The target was a lytic transglycosylase domain-containing protein from Syntrophus.

Target sequence: MQHLKDKKADLGDRDLWIAADAIWRESQDRNVDYRLILALIEVESNYQHDVVSPDGSRGFMQLKPSTARVIAKKTDLSGNGPLNLFDPRVNIKIGVYFLSQLMTEFKTVRKALYAYNVGPHRAKRNIAKLPLHKDPQSPFTRRVMLAFQNNLSTLPAF

Starting minibinder sequence: MSERERRLSILRIFIIMNPGSPPEEVAERMRLGEAALDGDEEALREALERFPDLAEVVEVLRA

The two are predicted to dock like this:
């Protein structure tokens, strides 16, 4: 089976370039380390803008439409029209905003990533059940943290 | 935060997001792409020959 571009990511694709620009901009605007954003996108979608998961999550940052609608009201994307979650600028803007809110609410990157994956309400309930010194662990959180640690060791800060 | 720094940052993110760039090529793509962004026409011609996807993005960023 041949991918349209025979690679995991779209080399030279307008969508990939647009995504890189959006990541830079949102990293600056939300003060979220771009190396974390890259790690999350890698794990969520392997840099594919058009992925739909069985639970309805969409695009680079795998946003559920219901989550995206709530977050969009807090950004300059708020409006009456439907959100195009396959548009890299829209997806990354909403996703980075959501991640930044979770980082503030949950205090640590690991807890924020857990909440990103399972939703903030379930995350709060499950974290409350853990011993005080334990963090929630999941395959998702582990994969993103490993990718983030690799990015920290190999990529410069802005 | 200069326009040059913005272009360099975006280029670096693009190179990293492209998992078709094997780790041994990432440094060379960075070197050629950064030089081409800074106006080195020889670097741009080499990128066009060796990494046409990179050369295309450089041209977009320079415009």
């Amino acid at each position: 089976m041949q991918h349209l571009k025979d690679k995991k990511a779209d080399l030279g694709d307008r969508d990939l370039w647009i995504a890189a620009d959006a990541i830079w901009r949102e990293s600056q605007d939300r003060n979220v380390d771009y190396r974390l954003i890259l790690a999350l996108i890698e794990v969520e979608s392997n840099y594919q803008h058009d992925v739909v998961s069985p639970d309805g999550s969409r695009g680079f940052m795998q946003l559920k439409p219901s989550t995206a609608r709530v977050i969009a009201k807090k950004t300059d994307l708020s409006g009456n029209g439907p959100l195009n979650l396959f548009d890299p600028r829209v997806n990354i803007k909403i996703g980075v905003y959501f991640l930044s809110q979770l980082m503030t609410e949950f205090k640590t990157v690991r807890k924020a990533l857990y909440a990103y994956n399972v939703g903030p309400h379930r995350a709060k309930r499950n974290i409350a059940k853990l011993p005080l010194h334990k963090d929630p662990q999941s395959p998702f959180t582990r994969r993103v943290m490993l990718a983030f640690q690799n990015n920290l060791s190999t990529l410069p800060a802005f | 935060m200069s326009e040059r720094e913005r272009r360099l940052s975006i280029l670096r993110i693009f190179i990293i997001m492209n998992p078709g760039s094997p780790p041994e090529e990432v440094a060379e793509r960075m070197r050629l792409g950064e030089a081409a962004l800074d106006g080195d026409e020889e670097a741009l011609r080499e990128a066009l020959e060796r990494f046409p996807d990179l050369a295309e993005v450089v041209e977009v960023l320079r415009a």

All structures and binding effects described here were predicted by computation, and none was measured.

## Design 1: positions 14 and 48

With alanine in place of Phe14 and arginine in place of Leu48, the minibinder was a far better predicted binder and became the running best. Phe14, in the first helix, had rested against target Leu16 and Trp17, whereas alanine only grazed target Leu16 and Ala20. Binder Glu56 gained contact with target Asp13, while binder Ser9 and Met17 lost some packing. Position 48 had no lasting target contact in either form, so relief of crowding at position 14 was a plausible but unisolated cause.

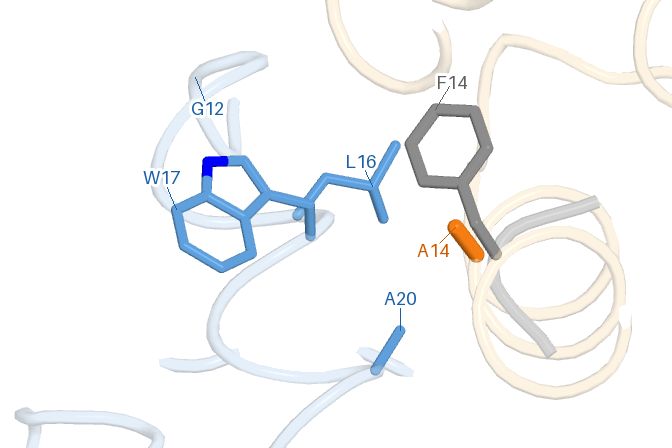
Alanine (orange) in place of binder Phe14 (gray), with target Leu16, Trp17 and Ala20 (blue). Throughout, dashed lines are the polar contacts of just the one model drawn; the text follows the consensus of the predictions, so the two can differ.

## Design 2: positions 13 and 60

Leucine in place of both Ile13 and Val60 was predicted to diminish binding sharply. Leu13 kept isoleucine's hydrophobic partners, target Ala20, Ile23, Trp24, Tyr34 and Phe158, and added Leu38. Position 60, in the fourth helix, stayed against target Trp17, while binder Met17 lost target Phe60. These small differences did not explain the decline.

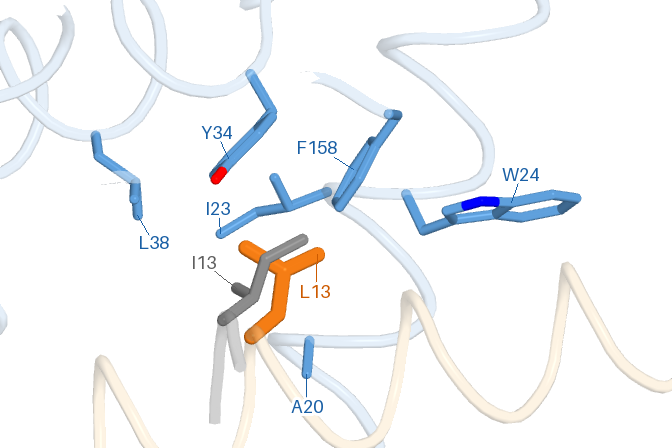
Leucine in place of binder Ile13, with target Ala20, Ile23, Trp24 and Tyr34.

## Design 3: position 13

With leucine in place of Ile13 as the only change, predicted affinity again decreased greatly. Leucine once more retained the old contacts and reached target Leu38. Because the two side chains are isomers, the result suggested that this site was sensitive to shape, favoring isoleucine's branch next to the backbone.

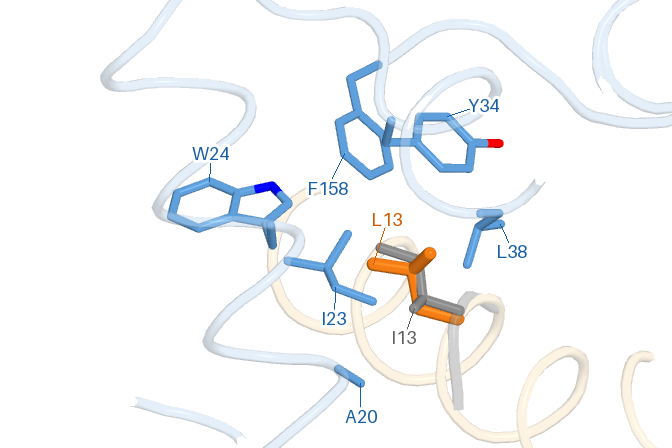
Leucine in place of binder Ile13, with target Trp24, Tyr34, Leu38 and Phe158.

## Design 4: positions 6, 16 and 60

Lysine in place of Arg6, valine in place of Ile16 and alanine in place of Val60 were together predicted to be tolerated, but were not carried forward. Lys6 stayed against target Trp24, lost arginine's salt bridge to target Asp21 and lay near the like-charged target Arg25. Val16 touched target Leu38 as well as Leu155, and Ala60 still reached target Trp17. The retained packing may have preserved the fit.

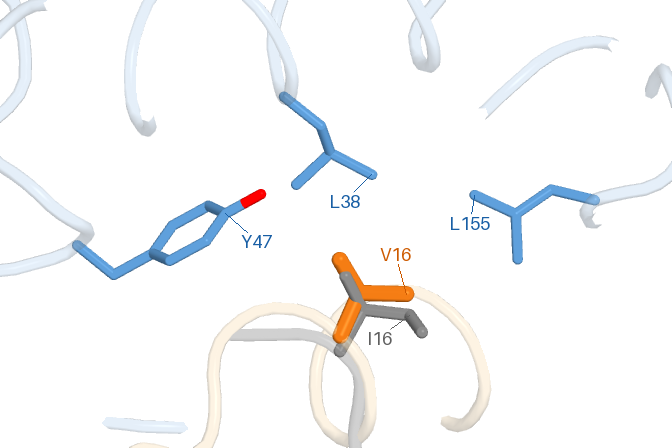
Valine in place of binder Ile16, with target Leu38, Tyr47 and Leu155.

## Design 5: positions 19 and 57

Aspartate in place of both Pro19 and Val57 gave a much poorer predicted binder. Loop position 19 made no stable target contact before or after. Val57 had brushed target Asp13 and Trp17; Asp57 packed against and hydrogen-bonded to that tryptophan but brought its negative charge close to Asp13, which binder Glu56 no longer touched. Repulsion may have outweighed the new bond, although the loop change could also have contributed.

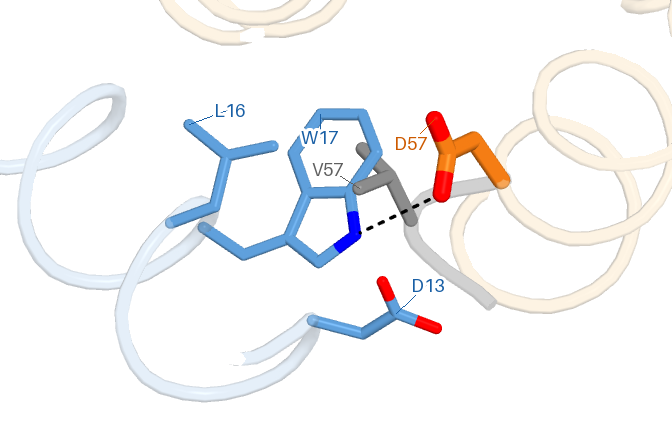
Aspartate in place of binder Val57, with target Asp13, Leu16 and Trp17.

## Design 6: position 17

Valine in place of Met17 was predicted to boost binding, and this design became the running best. From the end of the first helix, methionine had reached target Ala19, Ile23, Leu38, Tyr47 and Phe60, of which valine kept only Tyr47. The contacts did not account for the gain, though a short, less flexible side chain may have been easier to accommodate.

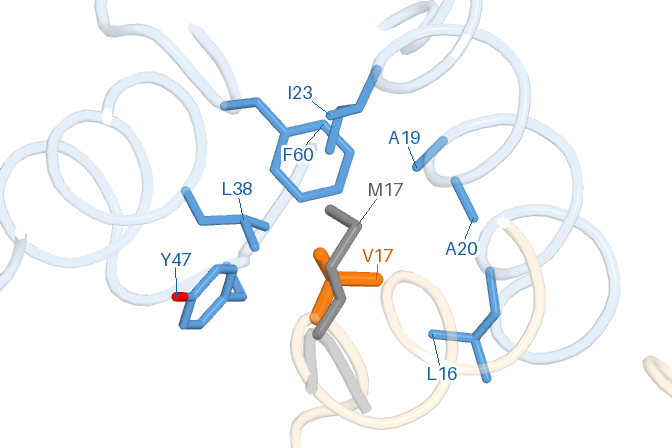
Valine in place of binder Met17, with target Ala19, Ile23, Leu38, Tyr47 and Phe60.

## Design 7: positions 13 and 17

Glycine in place of Ile13 and proline in place of Val17 were predicted to be severely damaging, and the binder could not be placed reliably. Glycine removed the side chain that had occupied the hydrophobic patch around target Ile23 and Trp24. Both new residues also tend to destabilize helices, so either could have been responsible.

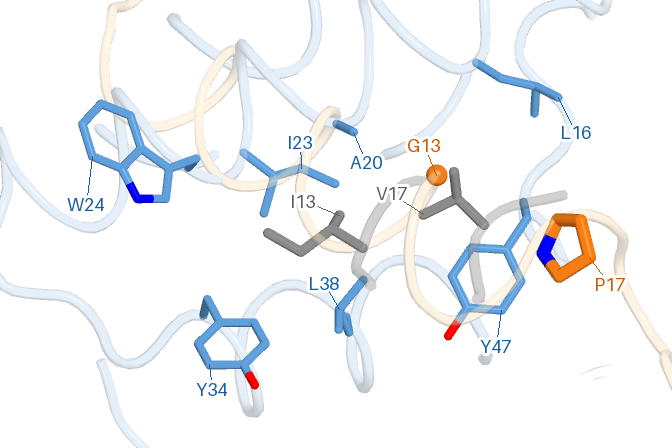
Glycine and proline in place of binder Ile13 and Val17, overlaid on the earlier pose, with target Ile23, Trp24 and Tyr47.

## Design 8: position 13

Tryptophan in place of Ile13 produced a far poorer predicted binder, with no dependable bound arrangement. Although hydrophobic, the indole ring was probably too large for the space isoleucine had filled among target Ala20, Ile23, Trp24 and Tyr34.

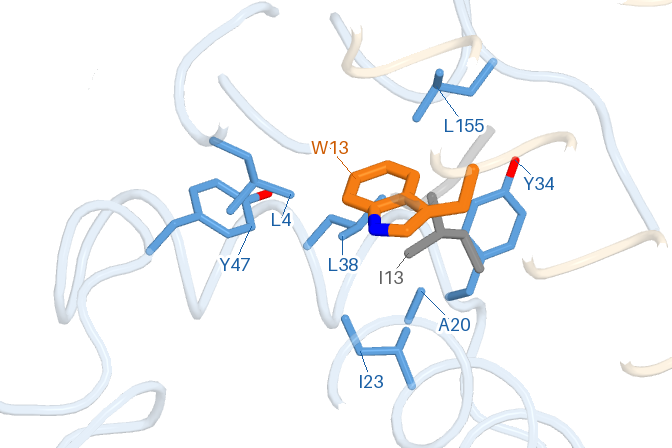
Tryptophan in place of binder Ile13, with target Ala20, Ile23, Tyr34 and Leu38.

## Design 9: positions 7 and 16

Lysine in place of Arg7 and valine in place of Ile16 left predicted affinity essentially unchanged, and the running best stood. Neither residue at position 7 engaged the target consistently. Valine preserved isoleucine's contacts with target Leu38, Tyr47 and Leu155, suggesting that the extra carbon was dispensable.

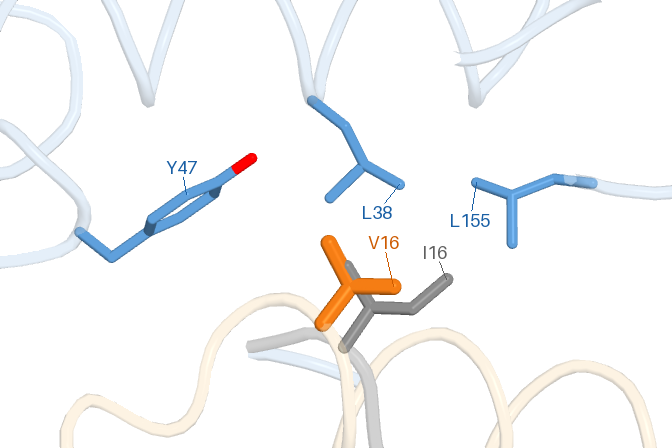
Valine in place of binder Ile16, with target Leu38, Tyr47 and Leu155.

## Design 10: position 6

Predicted affinity decreased with methionine in place of Arg6. Both side chains lay against target Trp24, and arginine's earlier salt bridge was already absent from the running best, so direct contacts offered no explanation. Removing the positive charge may have weakened a longer-range attraction to target Asp21.

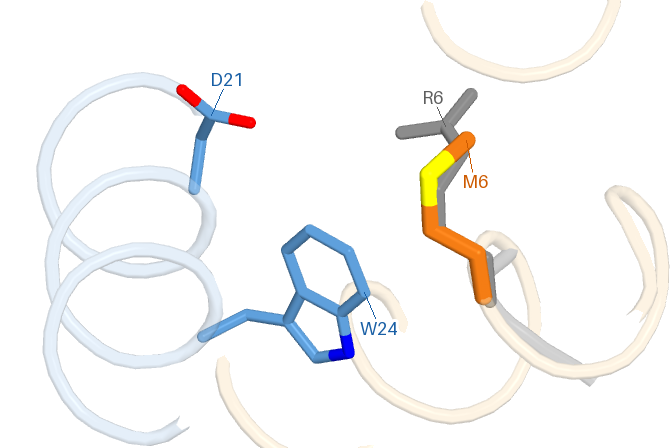
Methionine in place of binder Arg6, with target Asp21 and Trp24.

## Design 11: positions 12, 14 and 16

Phenylalanine in place of Arg12, arginine in place of Ala14 and tryptophan in place of Ile16 were predicted to diminish binding greatly. No trustworthy complex emerged. Arg12 had met target Pro156, Ala14 had skimmed target Leu16 and Ala20, and Ile16 had rested on target Leu38, Tyr47 and Leu155. Added bulk may have kept the first helix from seating, but no single change could be blamed.

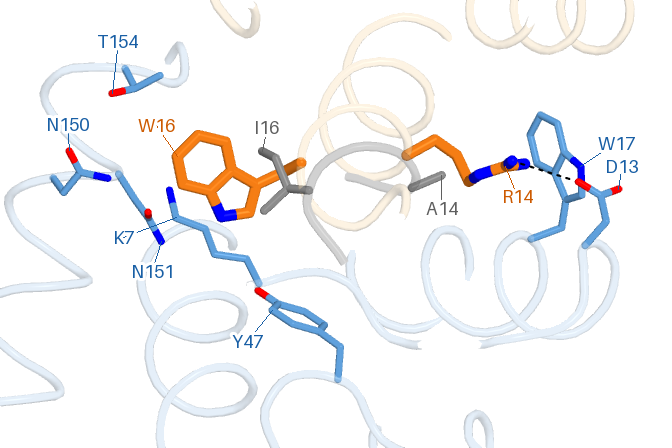
Tryptophan and arginine in place of binder Ile16 and Ala14, with target Asp13, Trp17 and Tyr47.

## Design 12: position 13

Aspartate in place of Ile13 was predicted to be highly damaging, leaving the binder's position uncertain. Burying a carboxylate in the largely nonpolar patch around target Ile23 and Trp24 would probably have stripped it of water without supplying a countercharge.

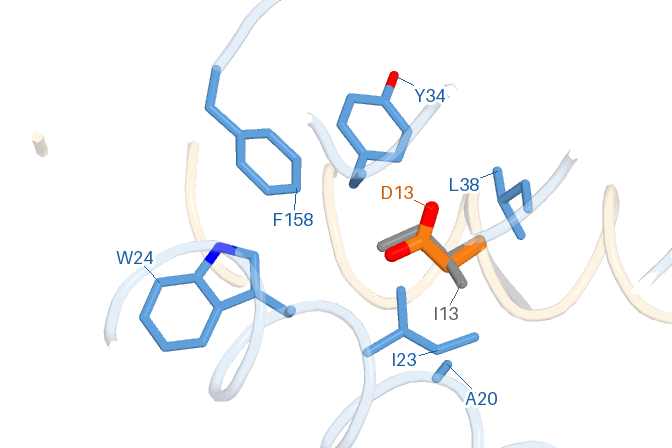
Aspartate in place of binder Ile13, overlaid on the earlier pose, with target Ile23, Trp24 and Tyr34.

## Design 13: positions 6 and 19

Lysine in place of Arg6 and serine in place of Pro19 were predicted to be tolerated, and neither was kept. Lys6 maintained contact with target Trp24 despite the nearby target Arg25, consistent with either positive side chain sufficing. Ser19 gave up proline's marginal contact with target Leu16 and Tyr47, while binder Val17 and Val57 both gained target Leu16.

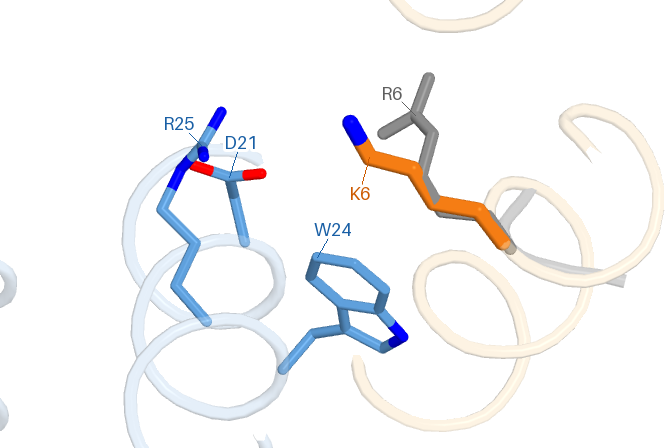
Lysine in place of binder Arg6, with target Asp21, Trp24 and Arg25.

## Design 14: positions 16, 22 and 60

With valine in place of Ile16, serine in place of Pro22 and methionine in place of Val60, predicted affinity increased, giving a new running best. Val16 kept target Leu38 and Leu155 but lost Tyr47, Met60 remained on target Trp17, and loop position 22 still lacked a stable contact. Binder Ile10 gained target Trp17, and binder Ala14 and Val17 settled against target Leu16. Earlier designs containing Val16 had been neutral, which pointed toward Met60, Ser22 or the combination.

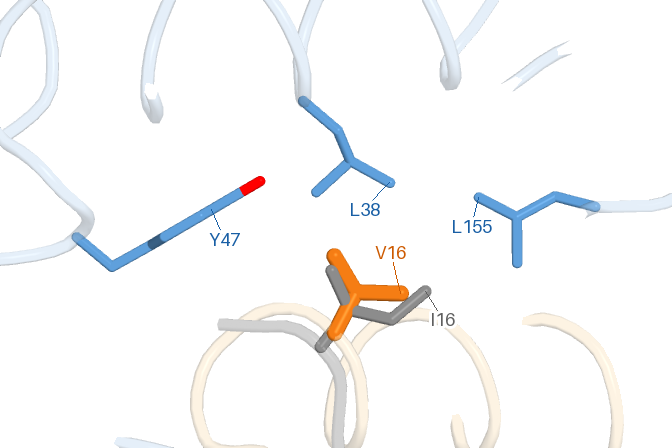
Valine in place of binder Ile16, with target Leu38, Tyr47 and Leu155.

## Design 15: position 16

Leucine in place of Val16 made a much poorer predicted binder. Leucine held target Leu155 but lost Leu38; binder Ala14 also parted from target Leu16, and binder Glu56 from target Arg14. Since isoleucine and valine had both served here, branching at the beta carbon appeared to matter more than size.

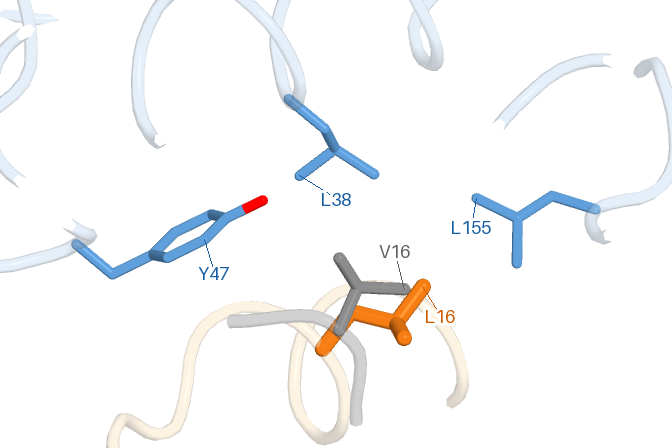
Leucine in place of binder Val16, with target Leu38, Tyr47 and Leu155.

## Design 16: positions 10 and 54

Lysine in place of Ile10 and glutamate in place of Leu54 decreased predicted affinity steeply. Lys10 formed a salt bridge with target Asp21 and kept Trp24, but lost Trp17 and Ala20. Glu54 lost leucine's light touch on target Leu16, and binder Val57 also left that residue. The ion pair apparently could not repay the lost hydrophobic packing, though the changes were not tested separately.

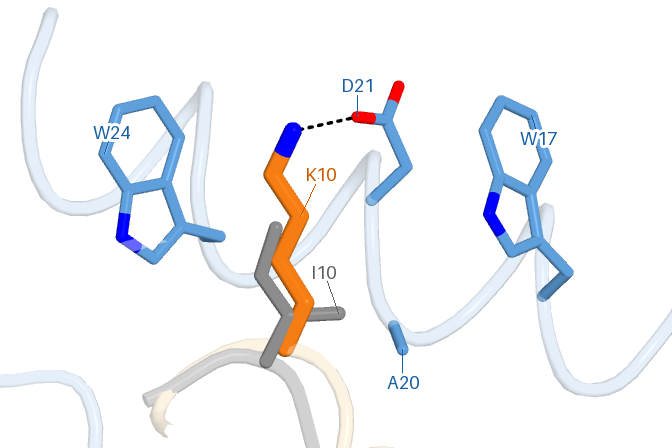
Lysine in place of binder Ile10, with target Trp17, Ala20, Asp21 and Trp24.

## Design 17: positions 13, 14 and 52

Alanine in place of Ile13, arginine in place of Ala14 and glycine in place of Pro52 were predicted to be very damaging, and no convincing bound structure was obtained. Ala13 may have underfilled the hydrophobic patch, Arg14 may have crowded target Leu16, and Gly52 may have loosened the fourth helix where proline had met target Asp13. Their individual effects remained unresolved.

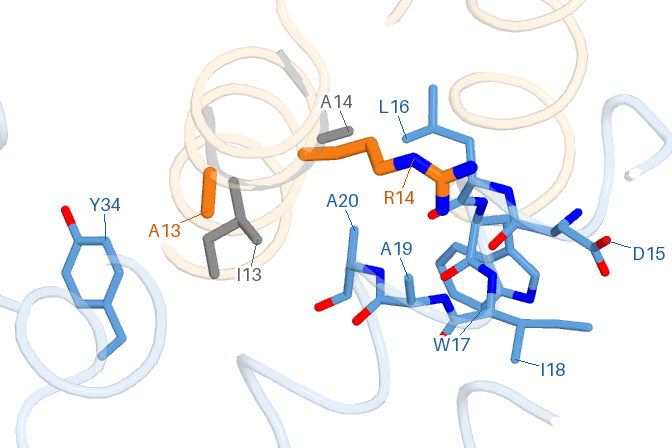
Alanine and arginine in place of binder Ile13 and Ala14, overlaid on the earlier pose, with target Leu16, Trp17, Ala20 and Tyr34.

## The final design and the target's preferences

Design 14 was the best overall and a far better predicted binder than the start, carrying the new residues Ala14, Val16, Val17, Ser22, Arg48 and Met60.

Final sequence: MSERERRLSILRIAIVVNPGSSPEEVAERMRLGEAALDGDEEALREARERFPDLAEVVEMLRA

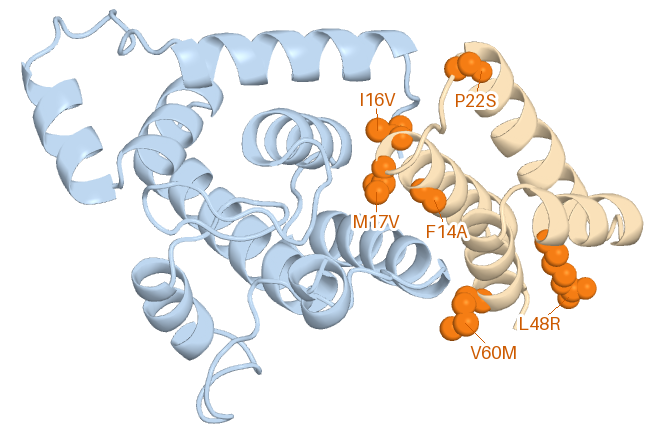
The final complex, with the target pale blue, the binder pale orange and side chains that differ from the start as orange spheres.

The predictions favored a first helix presenting compact, beta-branched hydrophobic side chains. These were Ile13 against target Ala20, Ile23, Trp24 and Tyr34; Ile10 against target Trp17, Ala20 and Trp24; valine or isoleucine at position 16 against target Leu38 and Leu155; and Val17 against target Leu16 and Tyr47. The favored designs also had a small residue at position 14 and a positive one at position 6. In the fourth helix, nonpolar Val57, Met60 and Leu61 covered target Trp17, while binder Pro52, Asp53 and Glu56 met target Asp13, with Asp53 making a backbone hydrogen bond.

The predictions disfavored every design that replaced binder Ile13, as well as leucine at position 16 and methionine at position 6. With less certainty, because the changes came in combinations, they also argued against bulky residues at positions 14 and 16 and against charge at the nonpolar positions 10 and 57, even where it added a salt bridge or hydrogen bond.